Nanobody substitutions against a phage CYTH-like phosphatase

The target is a CYTH-like phosphatase, or possibly one domain of it, from an unclassified Caudoviricetes phage. The binding site spans a helix, neighbouring strands and nearby loops, mixing hydrophobic and charged side chains.

Target sequence: MALEIERRWLIDLDKVPSGLISNENTVYIRQFYDKDKVRFRYQKNRTDNNVTCFKTIKTGEGLVRTENENIISVEIFLQKYEESSAPEMVIKERVKIPFHDVIIELDRFYYLGDLVIAEIEFPDEVSANNFTNIPDWFGKEITNEKGLSNYDLFVKINKE

Starting nanobody: QVQLQESGGGLVQAGGSLRLSCAASGRTLGDDILGWFRQAPGTEREFVAAILWDTGSAYYADSVKGRFTISIDKAKNTVYLQMNSLKPEDTAVYYCAADIRGGGRRGYGYWGQGTQVTVSS

Computed backbone of the complex, before any changes:
Amino acid sequence: MALEIERRWLIDLDKVPSGLISNENTVYIRQFYDKDKVRFRYQKNRTDNNVTCFKTIKTGEGLVRTENENIISVEIFLQKYEESSAPEMVIKERVKIPFHDVIIELDRFYYLGDLVIAEIEFPDEVSANNFTNIPDWFGKEITNEKGLSNYDLFVKINKE
Amino acid sequence: QVQLQESGGGLVQAGGSLRLSCAASGRTLGDDILGWFRQAPGTEREFVAAILWDTGSAYYADSVKGRFTISIDKAKNTVYLQMNSLKPEDTAVYYCAADIRGGGRRGYGYWGQGTQVTVSS
């Protein structure tokens, strides 16, 4: 069990500086949640096609959340998918962009309009609150915005 | 538009084997999940097996573990179900289904027309 301290922004893809998005350091992600809000993720590295799957429980909201994450087999991922009645998954491509002493995780969502979200994870709340070097291509900060978590997006696509 | 076509069904004696095929057309499969389901008269359709196309990793219903094998041939865009040690309770219409990410349908949104498997005692 670990703390996850994370800030999030909306991104206009057209404003992202050229050369920041490539297949290098890009992962393809698809994920769903079960009835207990446990997240199951399939993650494929676009460079070497290596696959890792995860089981994740997050609690809390906003800047600070509690996270418990474990690696699982692809077979267990499929098992949980079938046990959950094959729900629609949240699908995105994530690229990791080094920026000063942090890593920007830029998520481009499939089939959710033009949704692009940047995330930065911090080692503690002080570091998060003191981070003021916001790239000029970042849009509205949505760290505390309701309705835009991966879980909220999952619920939305499965109710439509 | 993805289309799925099953074949390979028929009549077989208990203890025998059959191999079902499901040819996919209209799209090259990728990060998709393919499954086999079956339905006997008067019952709900039930899950049999699934495979993740990209990795070849599979999951089976308890009732078929050890007897059935799901597999793929990427060159032929085809999913197979090898059914061994068949029992009369395996008698059903078998359906191929696909969860195609980006295909515009929820979950298993693409289904074949089915192929009959009949296992006689």

Every structure and binding effect here is computed from modelled interfaces rather than measured. Residues are numbered sequentially along each chain, without an antibody numbering scheme. Each round makes substitutions in the parent, the best binder so far, beginning with the starting nanobody.

1. G104N is predicted to bind about as strongly as the parent. Neither glycine nor asparagine at this CDR3 position holds a steady target contact, so the added amide has no evident partner. The parent stays.

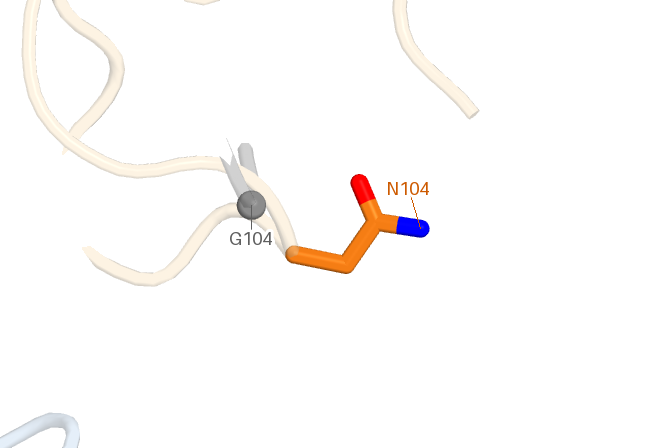
G104N, with no target residue close enough to draw; close-ups show the old side chain in gray, the new in orange and target residues in blue. Throughout, dashed lines are the polar contacts of just the one model drawn; a bond that most other predictions lack is treated as absent in the text.

2. With R106P in CDR3, predicted affinity holds. Arginine hydrogen-bonds to the backbone of target I157, N158 and E160, whereas proline rests against target E88. Those bonds appear dispensable, or the new contact compensates. The substitution is not kept.

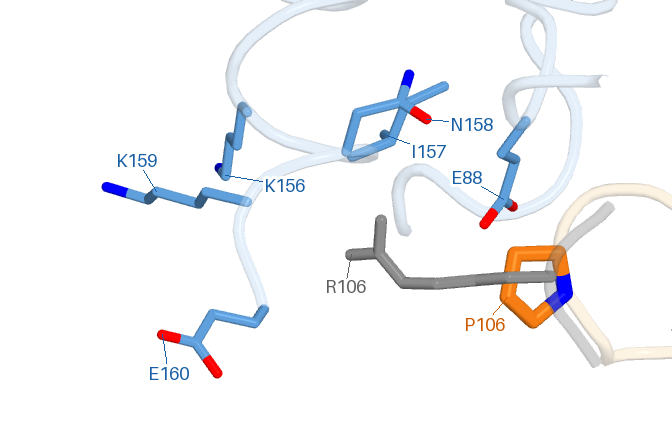
R106P with target E88, I157, N158 and E160.

3. D99F is judged far worse than the parent in predicted binding. This CDR3 aspartate lies against target Y81 and hydrogen-bonds to it. The variant cannot be placed reliably, so its contacts are unknown, but a bulky ring with no hydrogen-bonding group plausibly misfits this polar spot. D99 stays.

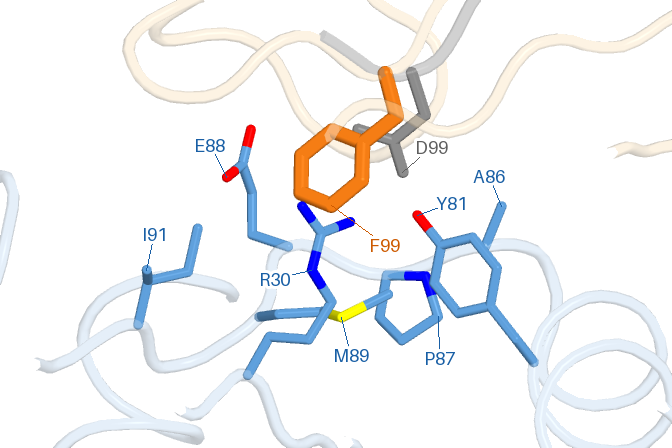
D99F with target R30, Y81 and M89.

4. G102N/Y108T, both in CDR3, is expected to bind less strongly than the parent. Binder Y108 lies against target Y81, E82 and A86 and hydrogen-bonds to E82; the shorter threonine makes no steady contact. Position 102 loses only a marginal touch on target Y111, while binder D99 trades target Y81 for a salt bridge to R30. Losing the ring is the likelier cause, though neither substitution is isolated. Both are dropped.

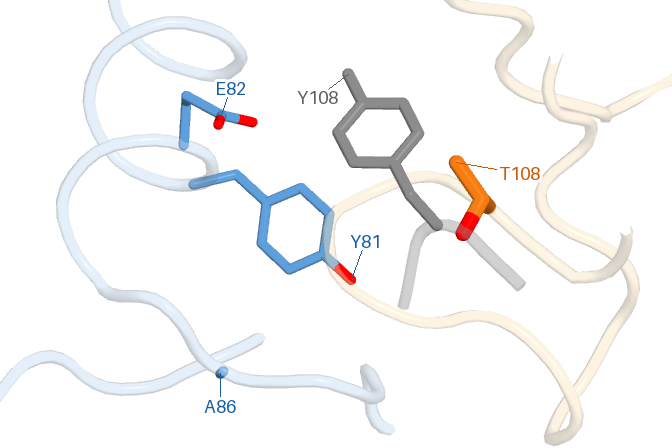
Y108T with target Y81, E82 and A86.

5. When I33G enters CDR1, predicted affinity falls steeply. Isoleucine sits against L78 and Y81 on the target helix, and with glycine no dependable complex emerges. Removing the side chain probably empties a hydrophobic contact and may loosen the loop. I33 stays.

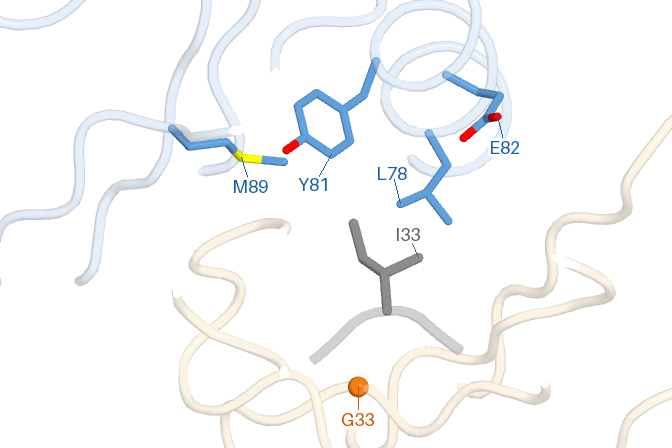
I33G with target L78, Y81, E82 and M89.

6. D99T/G107F, both in CDR3, is judged far worse in predicted binding. The parent's D99 bonds to target Y81, and its G107 skims target Y81, A86 and E88. The variant's placement is uncertain. Lost charge at 99 or crowding at 107 could each be responsible, and neither change is kept.

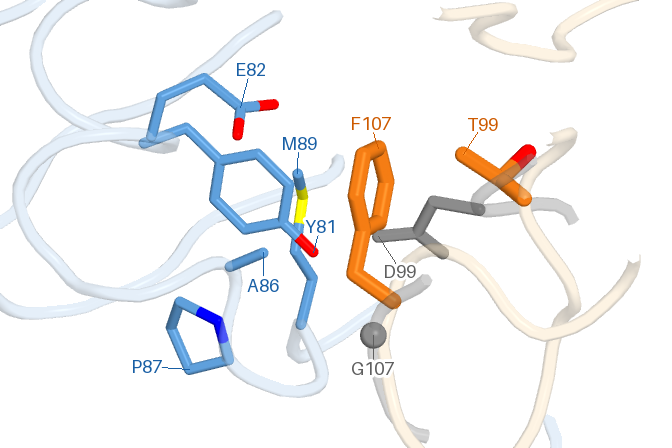
D99T/G107F with target Y81, E82, A86 and P87.

7. T55V is predicted to bind more strongly than the parent. This CDR2 threonine touches target Y42 and V51, while valine keeps only V51. Replacing a hydroxyl with a methyl may suit that nonpolar neighbour, despite the lost contact. T55V joins the parent.

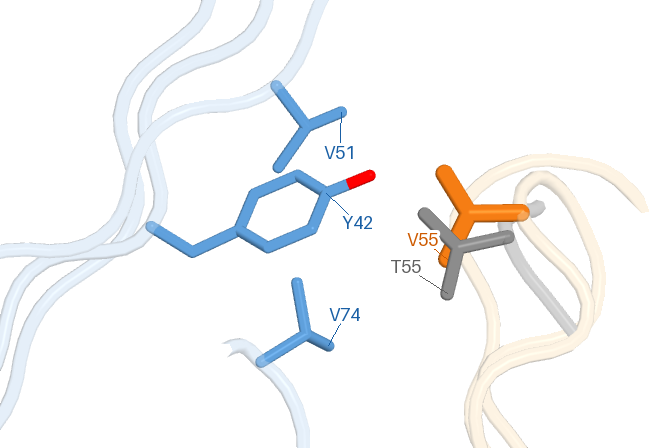
T55V with target Y42, V51 and V74.

8. With G103V in CDR3, predicted affinity is essentially unchanged. Glycine has no steady contact, and valine only grazes target Y111. Backbone hydrogen bonds appear from binder R106 to target E88 and from binder G107 to target A86, without evident benefit. The parent stays.

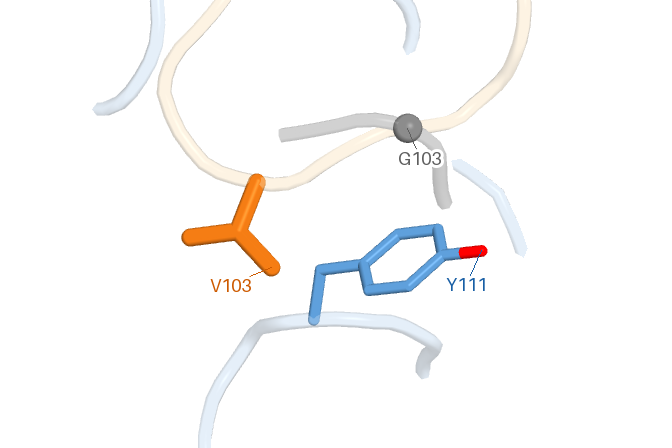
G103V with target Y111, the old binder overlaid on the new pose.

9. D31G is judged better than the parent in predicted binding. The CDR1 aspartate touches target Y28 and forms salt bridges with target K44 and R46. Glycine gives these up, keeps the backbone hydrogen bond to target R30 and adds one to Y42. Elsewhere, binder D99 gains a salt bridge to target R30, and binder G107 a backbone bond to target A86. A small repositioning may explain the gain, since exposed salt bridges often contribute little. D31G is carried forward.

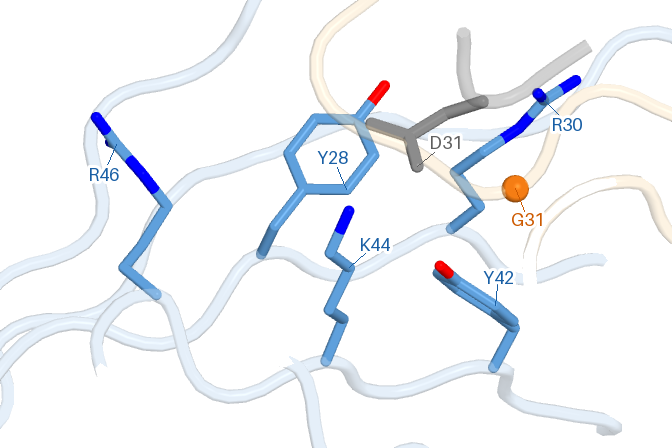
D31G with target Y28, R30, Y42, K44 and R46.

10. A58L/G107P is expected to bind far less strongly than the parent. In CDR2, A58 only brushes target E75 and L78; in CDR3, G107 bonds backbone to backbone with target A86. No trustworthy arrangement is found for the variant. Proline restricts the backbone and lacks an amide hydrogen, while leucine could crowd the helix, so either may be responsible. Both are discarded.

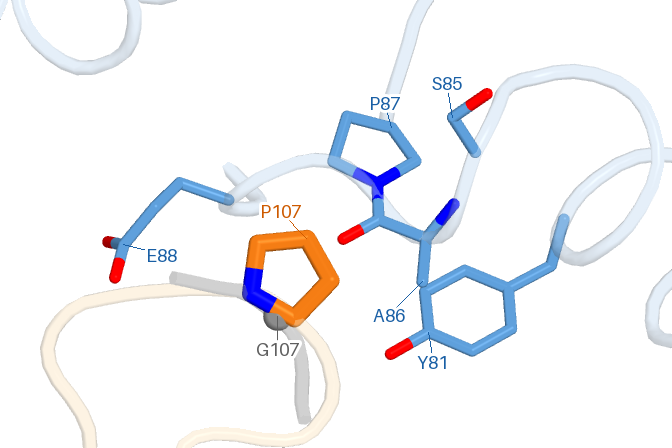
G107P with target Y81, A86 and E88, the variant overlaid on the parent's pose.

11. When L52F enters CDR2, predicted affinity falls. Leucine contacts target Y42 and V74, and phenylalanine reaches F77 and L78 as well. The extra contacts do not explain the loss, though the rigid ring may fit awkwardly. L52 stays.

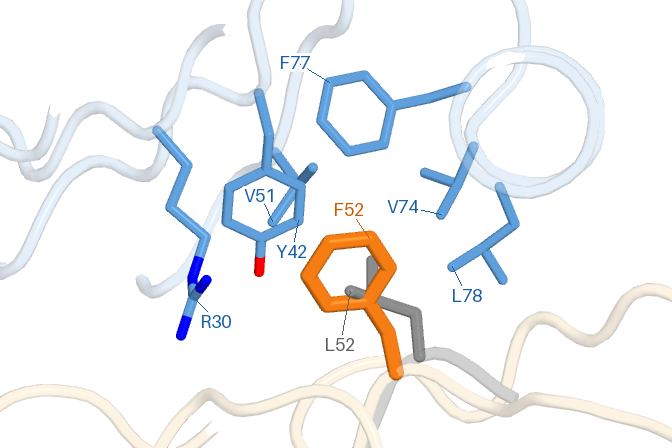
L52F with target Y42, V74, F77 and L78.

12. D32E/D99Y is judged far worse in predicted binding. D32 in CDR1 only grazes target R30, whereas binder D99 pairs with R30 and hydrogen-bonds to target Y81. The variant has no reliable placement. The result echoes D99F and suggests that 99 needs its small acidic side chain, although D32E may contribute. Neither is kept.

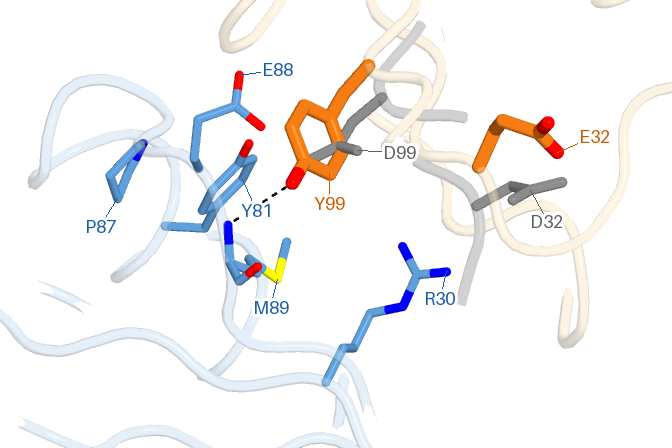
D32E/D99Y with target R30, Y81 and M89.

13. L52A/G103H is predicted to bind about as strongly as the parent. Alanine retains only faint contact with target Y42, V74 and L78, while histidine, replacing an unengaged glycine, skims target Y111. Unless the changes offset each other, position 52 tolerates shrinking better than enlargement. The parent stays.

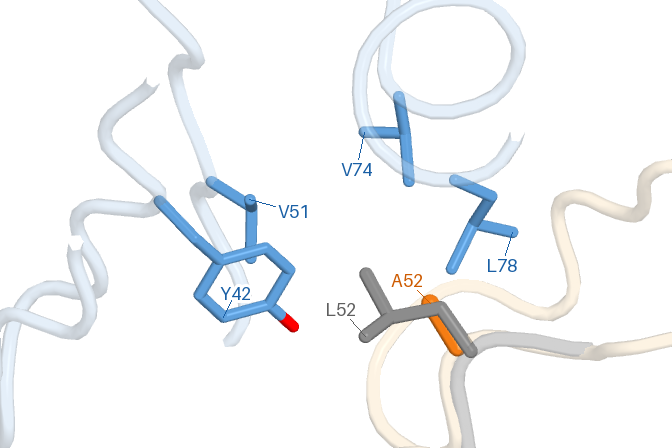
L52A with target Y42, V51, V74 and L78.

14. With R101G/G104N in CDR3, predicted affinity rises. By now binder R101 only brushes target Y111, and glycine sits lightly near target R30, I91 and Y111. N104 turns a faint contact with target E88 into a backbone hydrogen bond, and binder R105 settles against target N158 and E160. Removing the arginine may let the loop rearrange. G104N alone was neutral in an earlier parent, but R101G is never tested alone, so the credit stays with the pair. Both are carried forward.

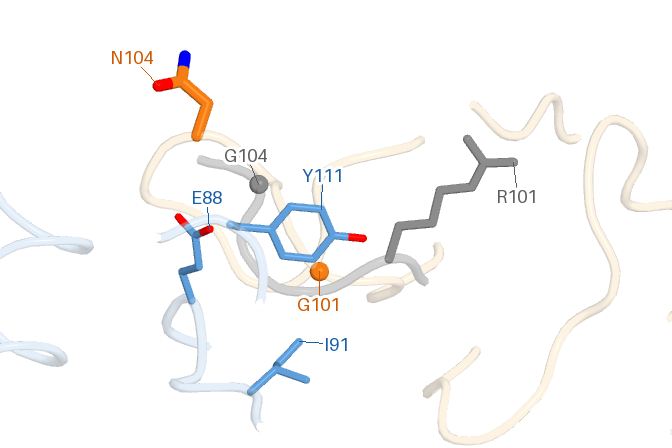
R101G/G104N with target E88, I91 and Y111.

15. G31D, a reversion in CDR1, is judged equivalent to the parent in predicted binding. Aspartate regains target Y28 and the salt bridges to K44 and R46. Meanwhile, binder G103 and N104 lose their backbone bonds to target E88, and binder G102 and G103 bond to target Y111. Glycine's earlier advantage therefore seems to depend on the surrounding sequence. G31 stays.

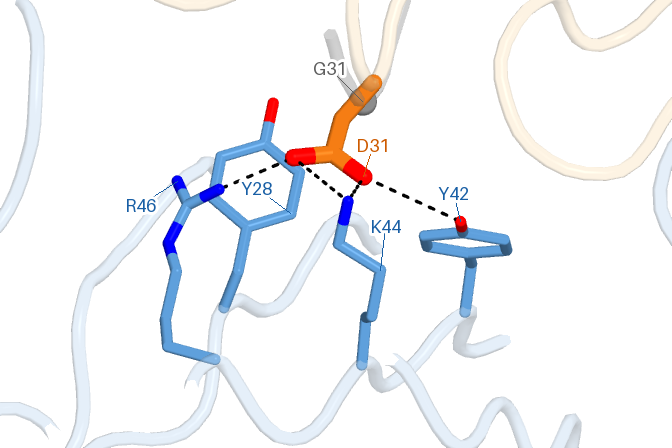
G31D with target Y28, Y42, K44 and R46.

16. S57A is expected to bind about as strongly as the parent. Both serine and alanine at this CDR2 position touch target V74, which binder V55 now also reaches. The hydroxyl appears unnecessary, and the parent is unchanged.

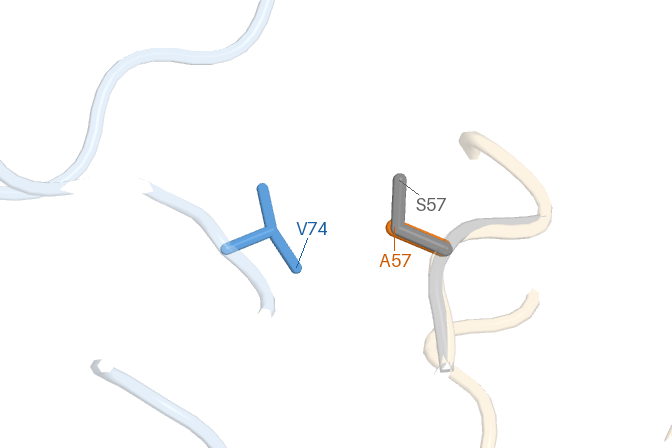
S57A with target V74.

The best design is the round 14 variant, carrying D31G/T55V/R101G/G104N. Its interface is modelled with confidence, and it is predicted to bind far more strongly than the starting nanobody.

Final nanobody: QVQLQESGGGLVQAGGSLRLSCAASGRTLGGDILGWFRQAPGTEREFVAAILWDVGSAYYADSVKGRFTISIDKAKNTVYLQMNSLKPEDTAVYYCAADIGGGNRRGYGYWGQGTQVTVSS

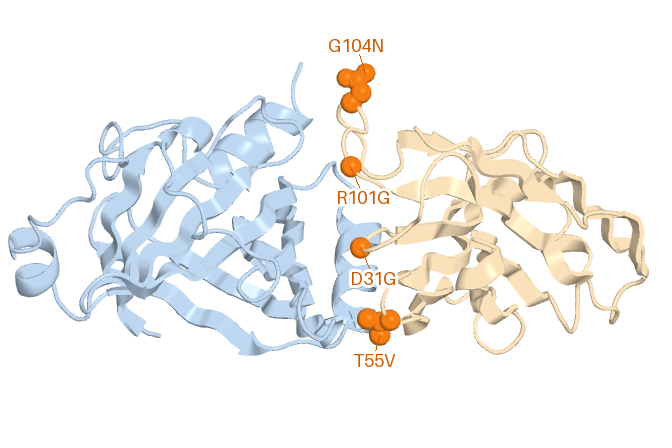
The final complex, with the target in pale blue, the binder in pale orange and side chains that differ from the start as orange spheres.

The predictions favor a binder that covers the target helix with hydrophobic and aromatic side chains: I33 against target L78 and Y81, and probably Y108 against target Y81, E82 and A86. Beside them, they favor aspartate at 99, pairing with target R30 and hydrogen-bonding to Y81. Binder F47 and Y59 also cover the helix, and binder D54 engages target Y42 and K44, but these positions are untested.

In CDR2, the models prefer valine at 55 against target V51, and accept leucine or apparently alanine at 52 and serine or alanine at 57. In CDR3, they favor G101 together with N104, with the loop making backbone hydrogen bonds to target A86 and E88. Position 31 accepts glycine or aspartate in the final background.

The changes to avoid, by these predictions, are stripping the side chain from 33, replacing the aspartate at 99 and putting phenylalanine at 52. Shortening 108 or replacing glycine at 107 also looks risky, though that evidence comes only from paired substitutions.